Designing an antibody Fv against a Pseudoalteromonas DUF6957 family protein

This site on a DUF6957 family protein from Pseudoalteromonas posed a mixed chemical problem. A helix exposed aromatic, sulfur-containing and charged side chains, while the neighbouring loops offered acids and backbone groups. A binder had to cover the greasy parts while giving the polar groups something in exchange for their water.

Target sequence: MKHNPFVASHFLLNGESVGLGCKDNSWHKLMRFCGELDPNLPVNVVKDWLWVNVKFDAVGQKFGPSYLIWSNNVIWSHDELPNVRSKLFVKCHKRCVFEAEDGFYILVGDGRLQDMRLIF

Starting Fv: VH: QVQLQQSGPELEKPGASVKISCKASGYDFTKRFMNWVKQSHGKSLEWIGLIFPEFDDPSYNQKFRGKATLTVDKSSSTAYMDLLSLTSEDSAVYFCARFVGHTGSFLYWGSGTPVTVSS VL: DIELTQSPAIMSASPGEKVTMTCSASSSRYFMHWYQQKSGTSPKRWIYDISNLASGVPGRFSGSGSGNSYSLTISSVEAEDDATYYCQQAGLFFSTFGSGTKVEIK

Folding the sequences together gives this model.
């Protein structure tokens, strides 16, 4: 039987506020900050973002928390992307810059927690 | 279809100021950085700085702080560069340019604005 | 401060020759890009992200390198390759260029 790893993870009805993010009029300064941290990583500016907490089945699990940023409301990106799905979390800076393995995600306004359970 | 149209040649005296323009078309001007580059005769290209038009937020190469001032007019999709207190060392061709992607390569260039400073 | 050193400053080649020019970078943290400029014209993006040819660039051009040393190679030069080639390293909020390599086709 094939597992659909996203079937069990959809919790749209009760997403809690994350309590992170920057104001709408301040994200351009954060772009400069990201460039100073790592000039070779792309920068994405997102609104209405989900802080996704990826949980694995307990069998064989030795992982710490795995976080992603998902958003369908991209304010700015290098390639005018309509949506983003980050790779794994590295660090959060200034309570509003999500550094992922694939780039920076500047979080505008508050976002929602989203738990996702992957079944392998 | 992206085009950067620059103002024409300038001839000025030492000590004067000059304002050159770069009119953008074919993309959302407010959402992309505009860069300026100097090329003196017999010398390499020098990056002057950039501006993000949506926030009117310039950033300069330290060498050009106090020499160049970058501004925009969002309603006309036009970037401007003012050169102050001109000397013969400011004689050059000045380009506007726009990078594509996150690694800063300049795909789009204006045709260049020659500035000659002589008395 | 990022410094780029291009070599040689000037080279001559006959049609059909292989030519290689180099760009030494003081930093290995940034991608290398290359531009072709003919007299009286704007620079054209030629190679980006080390080895990607820009649209319309002939296949005889290649870029390579890693760390602090990068090269642009023309496998068999043609008369239209007579130009100056500049290397560049950049990030979102800075850019720096090499001094250029002028290629003269005999």
């Amino acid at each position: 039987m094939k597992h659909n790893p996203f079937v069990a993870s959809h919790f749209l009805l009760n997403g809690e506020s994350v309590g992170l993010g920057c104001k709408d009029n301040s994200w351009h300064k954060l772009m400069r900050f990201c460039g100073e941290l790592d000039p070779n990583l792309p920068v994405n500016v997102v609104k209405d973002w989900l802080w996704v907490n990826v949980k694995f089945d307990a069998v064989g699990q030795k992982f710490g928390p795995s976080y992603l940023i998902w958003s369908n409301n991209v304010i700015w990106s290098h390639d005018e992307l309509p949506n983003v799905r980050s790779k794994l979390f590295v660090k959060c800076h200034k309570r509003c810059v999500f550094e992922a393995e694939d780039g920076f995600y500047i979080l505008v306004g508050d976002g929602r927690l989203q738990d996702m359970r992957l079944i392998f | 279809q992206v085009q950067l149209q620059q103002s024409g040649p300038e001839l000025e005296k030492p000590g004067a100021s000059v304002k050159i323009s770069c009119k953008a078309s074919g993309y959302d001007f407010t959402k992309r950085f505009m860069n300026w580059v100097k090329q003196s005769h017999g010398k390499s290209l020098e990056w002057i700085g950039l501006i993000f038009p949506e926030f009117d937020d310039p950033s300069y190469n330290q060498k050009f702080r106090g020499k160049a001032t970058l501004t925009v007019d969002k309603s006309s999709s036009t970037a401007y560069m003012d050169l102050l207190s001109l000397t013969s060392e400011d004689s050059a061709v000045y380009f506007c340019a726009r990078f594509v992607g996150h690694t800063g390569s300049f795909l789009y260039w204006g045709s260049g604005t020659p500035v000659t400073v002589s008395s | 401060d990022i410094e780029l050193t291009q070599s040689p400053a000037i080279m001559s080649a006959s049609p059909g020759e292989k030519v290689t020019m180099t760009c030494s970078a003081s930093s290995s943290r940034y991608f290398m890009h290359w531009y072709q400029q003919k007299s009286g014209t704007s620079p054209k993006r030629w190679i980006y992200d080390i080895s990607n040819l820009a649209s319309g660039v002939p296949g005889r051009f290649s870029g390579s390198g890693s760390g602090n040393s990068y090269s642009l190679t023309i496998s068999s030069v043609e008369a239209e390759d007579d130009a100056t080639y500049y290397c560049q390293q950049a990030g979102l909020f800075f850019s720096t260029f090499g001094s250029g390599t002028k290629v003269e086709i005999k």

Nobody measured binding here, and all the structures and outcomes came from computational prediction. Residues are numbered sequentially along each chain, not by an antibody scheme. Each design was built on the incumbent, the best design up to that point, and compared with it.

1. The substitutions were heavy-chain Phe33Tyr and Leu107Glu. Phe33 in CDR-H1 lay against target Met31, while Leu107 in CDR-H3 had no lasting contact. As a result of the pair, predicted affinity roughly held, and the starting Fv remained the incumbent. Tyr33 kept Met31 and hydrogen-bonded to target His28, perhaps only repaying the cost of desolvating its hydroxyl.

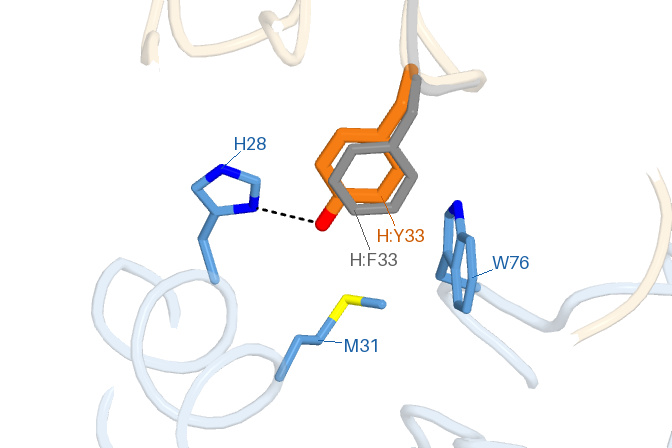
Heavy-chain Phe33Tyr near target His28, Met31 and Trp76, with the old side chain gray, the new one orange and target residues blue. Each close-up shows one of several predicted models, with close polar atoms joined by dashes; a bond that most other predictions lack is treated as absent in the text.

2. Light-chain Phe93Arg and Phe94Trp altered CDR-L3, where Phe93 covered target Met31 and Arg32 and Phe94 made no consistent contact. With both introduced, the computed verdict was impaired binding. The complex could not be placed reliably, though an arginine beside target Arg32 might have been repelled.

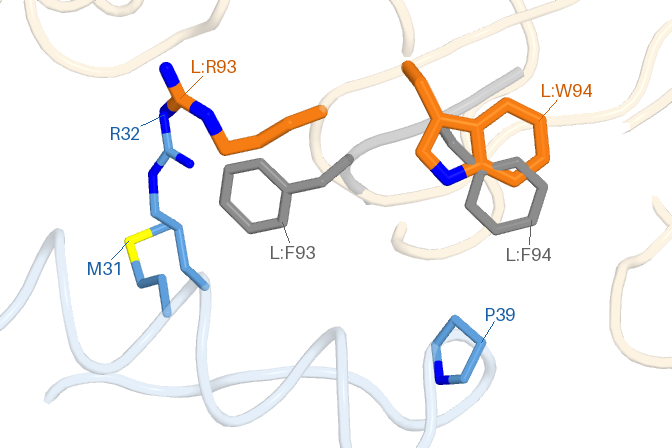
Light-chain Phe93Arg and Phe94Trp with target Met31, Arg32 and Pro39.

3. Heavy-chain Arg32Pro came with heavy-chain Glu54Met. The arginine had bonded to the target Ser77 backbone and formed a salt bridge with Glu80; Glu54 in CDR-H2 had no regular partner. Binding rose, per the model, and this design became the incumbent. Pro32 only grazed Glu80, but Met54 settled against target Trp27 and heavy-chain Lys31 against target Trp76. The added nonpolar contact plausibly outweighed the lost polar bonds.

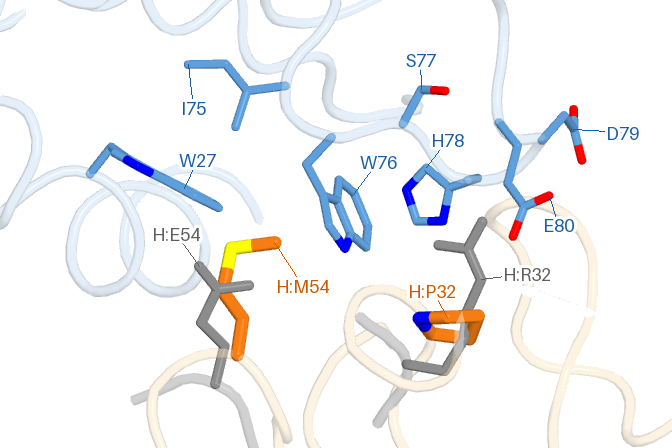
Heavy-chain Arg32Pro and Glu54Met with target Trp27, Trp76, Ser77 and Glu80.

4. Heavy-chain His102Asp was paired with light-chain Leu92Phe. His102 in CDR-H3 bonded to the target Asn40 backbone and nestled against Leu41, Pro42 and His78, while Leu92 touched target Met31 and His78. With these in the binder, binding was predicted to weaken sharply. No trustworthy arrangement emerged, so a penalty for burying carboxylate near backbone carbonyls was only a possibility.

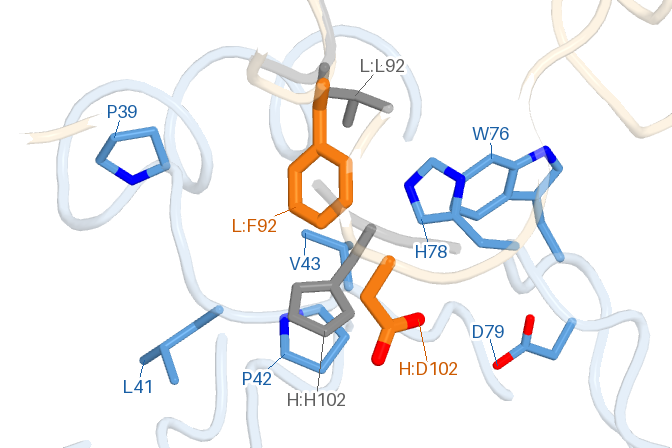
Heavy-chain His102Asp and light-chain Leu92Phe with target Leu41, Pro42, Trp76 and His78.

5. Next came heavy-chain Tyr27Ile and light-chain Tyr30Phe. Tyr27 had no stable target contact, and Tyr30 in CDR-L1 rested on target Pro39. The model's guess was that the pair weakened binding. Phe30 still met Pro39, but heavy-chain His102 lost its bond to target Asn40 and its contact with Leu41, suggesting an indirect shift of the loops.

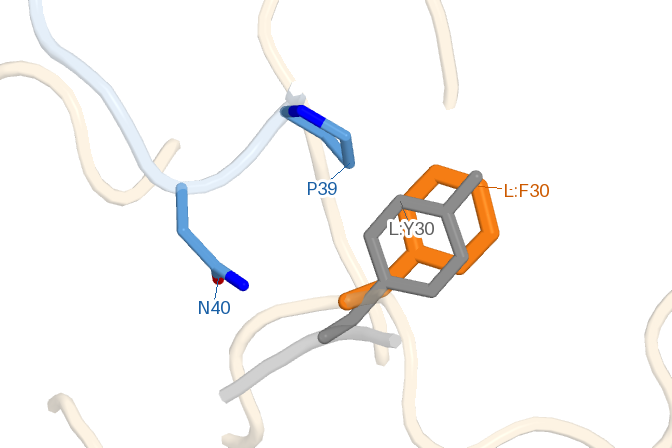
Light-chain Tyr30Phe beside target Pro39 and Asn40.

6. Light-chain Leu92Ile and Phe93Gly changed neighbours that shared target Met31, with Leu92 also reaching target His78 and Phe93 target Arg32. This variant looked like a far worse binder than the incumbent in the prediction. Ile92 retained only His78, and Gly93 made no lasting contact. Uncovering this part of the helix was the likely cost.

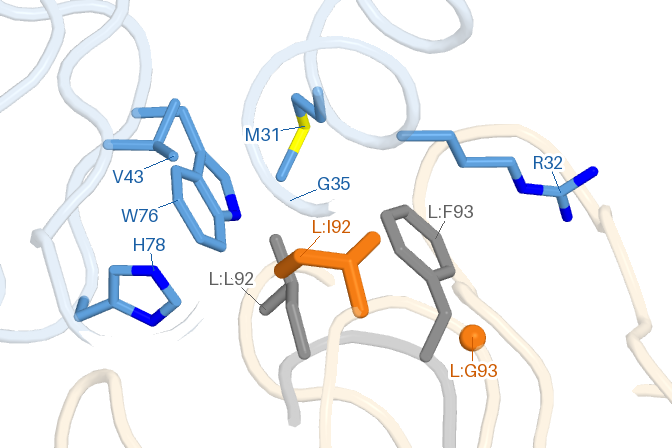
Light-chain Leu92Ile and Phe93Gly with target Met31, Arg32 and His78.

7. Heavy-chain Phe55Trp accompanied light-chain Leu92Phe. Phe55 in CDR-H2 had covered target Trp27 and His28, and Leu92 target Met31 and His78. As a result of these substitutions, predicted affinity decreased. Trp55 additionally reached target Asn25, Phe92 reached target Gly35, Val43 and Trp76, and heavy-chain Arg98 paired with target Glu80. However, heavy-chain Phe52 left His28, and heavy-chain Gly101 lost its backbone hydrogen bond to His78. The extra bulk may have displaced better interactions.

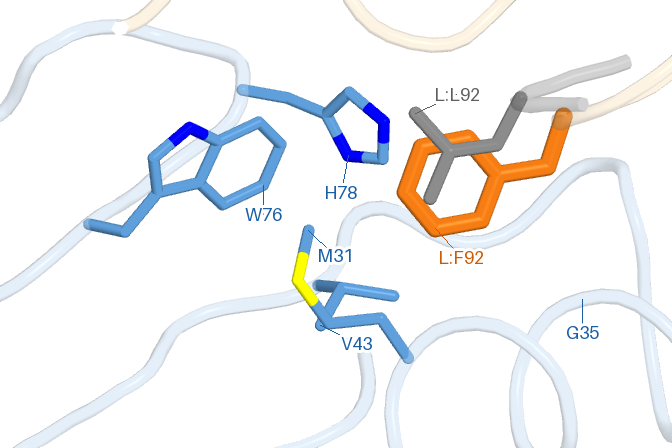
Light-chain Leu92Phe among target Met31, Gly35, Val43, Trp76 and His78.

8. Heavy-chain Tyr27Thr was combined with light-chain Phe31Tyr. Of the old residues, only Phe31 consistently touched the target, at Asn40. The modelled verdict on introducing them was impairment. Tyr31 bonded to the Asn40 backbone, but heavy-chain His102 lost its own bond there and its contact with target Leu41, and heavy-chain Gly101 lost its bond to target His78. The hydroxyl may have competed with His102, or removing Tyr27 may have unsettled the loops, since design 5 showed similar losses.

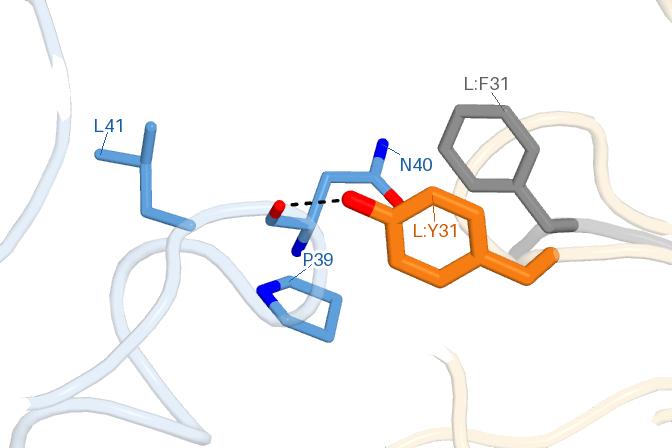
Light-chain Phe31Tyr beside target Pro39, Asn40 and Leu41.

9. Heavy-chain Phe52His went in with light-chain Phe93Trp. Phe52 in CDR-H2 spanned target Trp27, His28, Met31 and Trp76, and Phe93 lay over target Met31 and Arg32. With both present, binding was expected to weaken greatly. Trp93 kept its partners, but His52 held only Trp27, and hydrogen bonds from heavy-chain Ser59 and Gly101 to target Arg32 and His78 disappeared. A smaller, polar ring probably suited this largely hydrophobic patch poorly, although the tryptophan could have contributed.

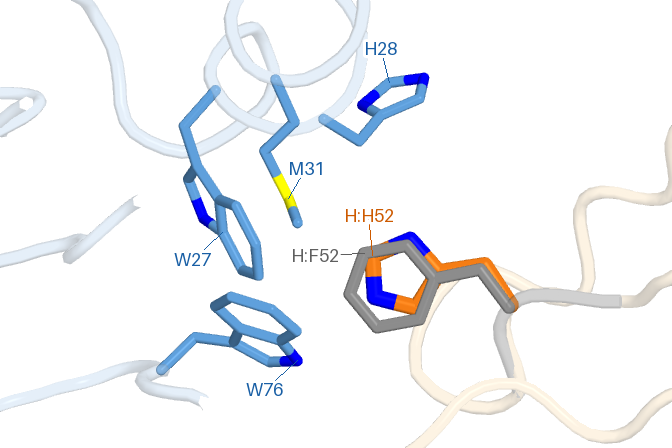
Heavy-chain Phe52His with target Trp27, His28, Met31 and Trp76.

10. This design tried heavy-chain Asp57Val and His102Asn. Asp57 merely brushed target His28 and Arg32, whereas His102 engaged target Asn40 through Pro42, plus His78. Binding held about steady, per the model, and the incumbent stayed. Val57 skimmed His28, while Asn102 preserved the Asn40 backbone bond and contact with Pro42 and His78. A neutral hydrogen-bonding side chain seemed sufficient there.

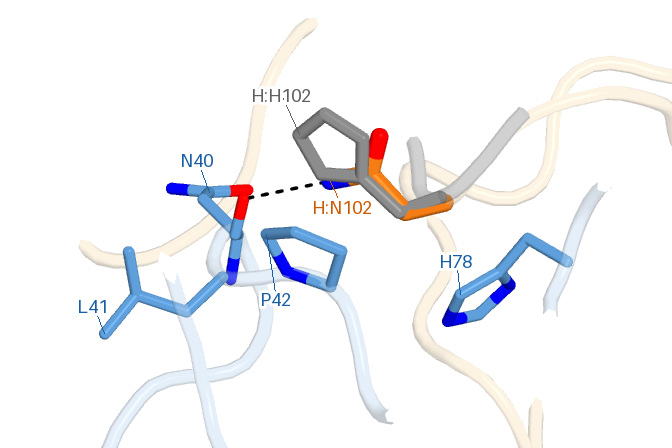
Heavy-chain His102Asn with target Asn40, Leu41, Pro42 and His78.

11. The substitutions were heavy-chain Phe33Asn and light-chain Arg29Lys. Phe33 touched target Met31; Arg29 in CDR-L1 lay on target Pro39 and bonded to Asn40 and the Glu36 backbone. The computed guess was weaker binding. Asn33 lost its hold on the target, and Lys29 dropped the Glu36 bond. Heavy-chain Met54 and Phe55 gained target Trp76 and Met31 respectively, but heavy-chain Phe52 left target Trp27 and light-chain Leu92 left Met31. Either the reshuffled packing or the missing bond could have been responsible.

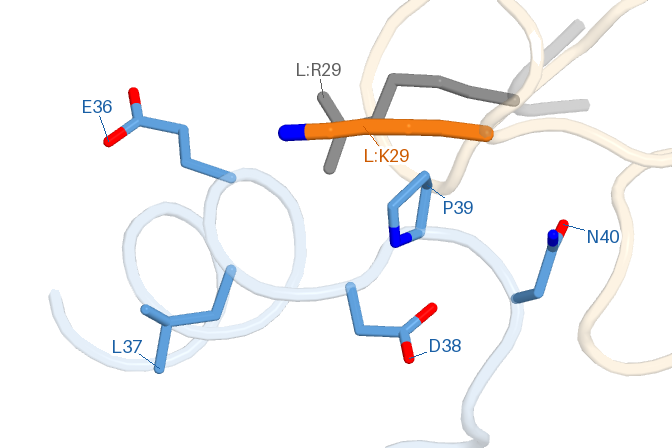
Light-chain Arg29Lys alongside target Glu36 through Asn40.

12. Heavy-chain Asp57Thr and Phe99Leu replaced residues with only glancing contacts, Asp57 to target His28 and Arg32, and Phe99 in CDR-H3 to target His78. The modelled variant looked neither better nor worse than the incumbent, which was retained. Thr57 grazed His28 and Leu99 had no regular partner, so apparently little was at stake.

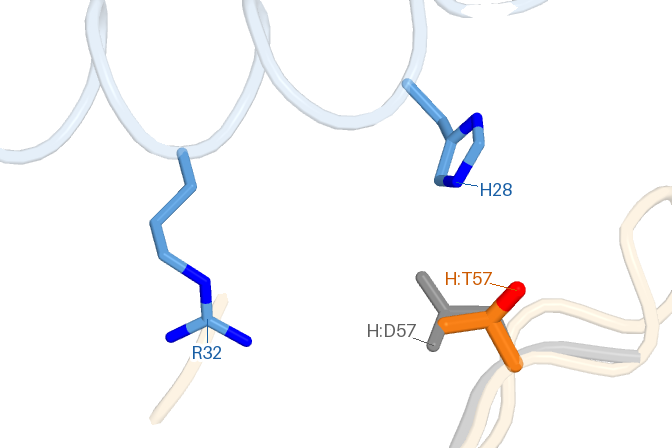
Heavy-chain Asp57Thr near target His28 and Arg32.

13. Heavy-chain Pro32Arg, a reversion, came with light-chain Phe93Tyr. Pro32 scarcely reached target Glu80, and Phe93 covered target Met31 and Arg32. As a result of the pair, predicted affinity increased, giving a new incumbent that still carried heavy-chain Met54. The restored arginine regained its bonds to target Ser77 and Glu80, Tyr93 kept the ring's contacts, and heavy-chain Lys31 stopped leaning on target Trp76. Having those polar bonds together with Met54 plausibly helped, but the tyrosine's share was not isolated.

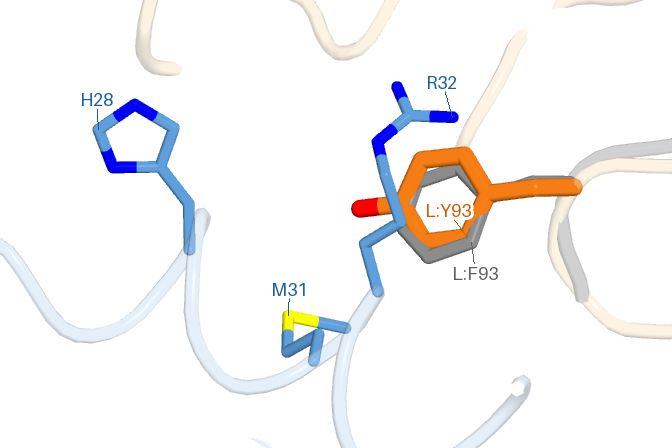
Light-chain Phe93Tyr with target His28, Met31 and Arg32.

14. Heavy-chain Phe55Tyr was paired with light-chain Arg29Lys. Phe55 sat on target Trp27 and His28, while Arg29 lay on target Pro39 and now bonded to the Glu36 and Leu37 backbone. The predicted verdict was impaired binding. Tyr55 added a hydrogen bond to Trp27, and Lys29 bonded through its backbone to target Asn40 but lost Glu36 and Leu37. Lysine probably could not bridge carbonyls as arginine's broad guanidinium group had.

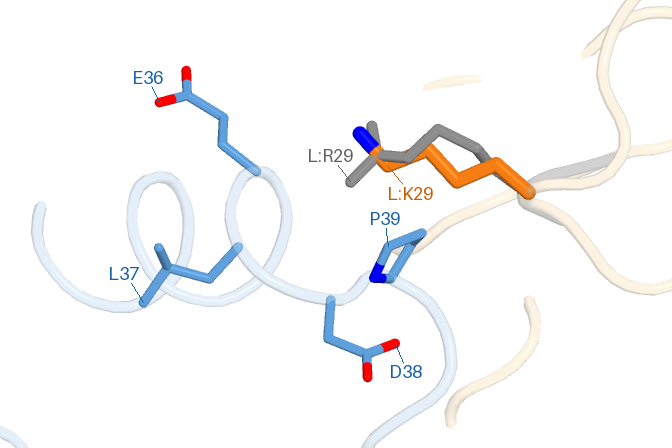
Light-chain Arg29Lys beside target Glu36, Leu37, Asp38 and Pro39.

15. Heavy-chain Arg32Val and Phe55Ala replaced the arginine bonded to target Ser77 and Glu80 and the ring over target Trp27 and His28. With these introduced, binding was predicted to weaken severely. Val32 only brushed Glu80, Ala55 kept just His28, and heavy-chain Gly101 lost its bond to target His78. New contact between heavy-chain Phe33 and target Trp76 apparently could not offset the combined polar and aromatic losses.

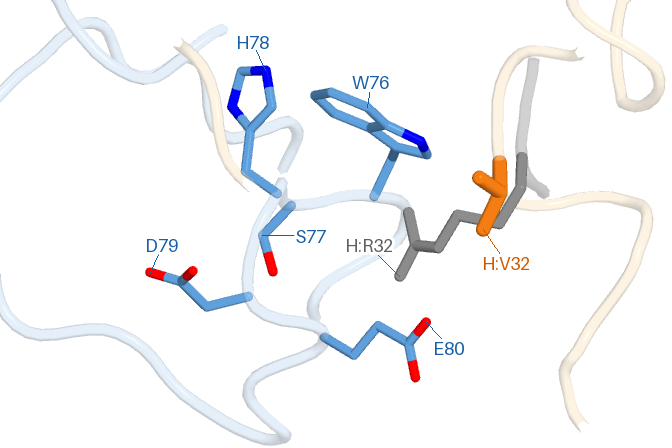
Heavy-chain Arg32Val alongside target Trp76 through Glu80.

16. Heavy-chain Phe99Pro went in with light-chain Phe31Val. Phe99 had no persistent contact in this incumbent, and Phe31 rested on target Asn40. In the model this variant looked like a better binder, and it became the incumbent. Pro99 made no lasting contact either, and Val31 hardly reached Asn40, so the contacts did not explain the gain. Proline may have stiffened CDR-H3 in a useful shape.

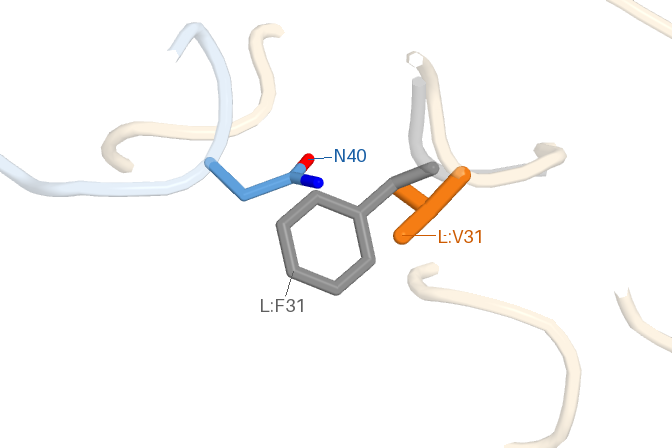
Light-chain Phe31Val beside target Asn40.

Design 16 was the best overall, with a confidently modelled interface and far better predicted binding than the start. It carried heavy-chain Glu54Met and Phe99Pro with light-chain Phe31Val and Phe93Tyr.

Final Fv: VH: QVQLQQSGPELEKPGASVKISCKASGYDFTKRFMNWVKQSHGKSLEWIGLIFPMFDDPSYNQKFRGKATLTVDKSSSTAYMDLLSLTSEDSAVYFCARPVGHTGSFLYWGSGTPVTVSS VL: DIELTQSPAIMSASPGEKVTMTCSASSSRYVMHWYQQKSGTSPKRWIYDISNLASGVPGRFSGSGSGNSYSLTISSVEAEDDATYYCQQAGLYFSTFGSGTKVEIK

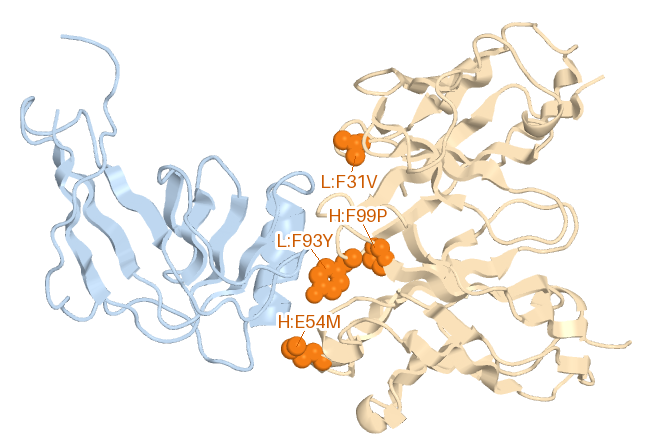
The final complex, with the target pale blue, the binder pale orange and side chains that differ from the start as orange spheres.

Because substitutions came in pairs, the preferences at single positions remained inferences. Over target Trp27, His28, Met31 and Trp76, the predictions favored a fitted hydrophobic cover: an aromatic ring at heavy-chain 33, phenylalanine at heavy-chain 52 and 55, and methionine at heavy-chain 54. Light-chain Leu92 and Tyr93 completed it, with the tyrosine also bonding to the target His28 backbone in the final model.

Around that cover, they favored arginine at heavy-chain 32 for target Ser77 and Glu80, arginine at light-chain 29 for the target Glu36 and Leu37 backbone, and histidine or asparagine at heavy-chain 102 for target Asn40. Heavy-chain 57 and 99 tolerated change. The predictions argued against stripping or enlarging the hydrophobic side chains at the centre, placing charge at light-chain 93 or an acid at heavy-chain 102, and replacing heavy-chain Tyr27. They also favored protecting the backbone bond from heavy-chain Gly101 to target His78, since every design seen to lose it was predicted to bind worse, whatever it gained elsewhere.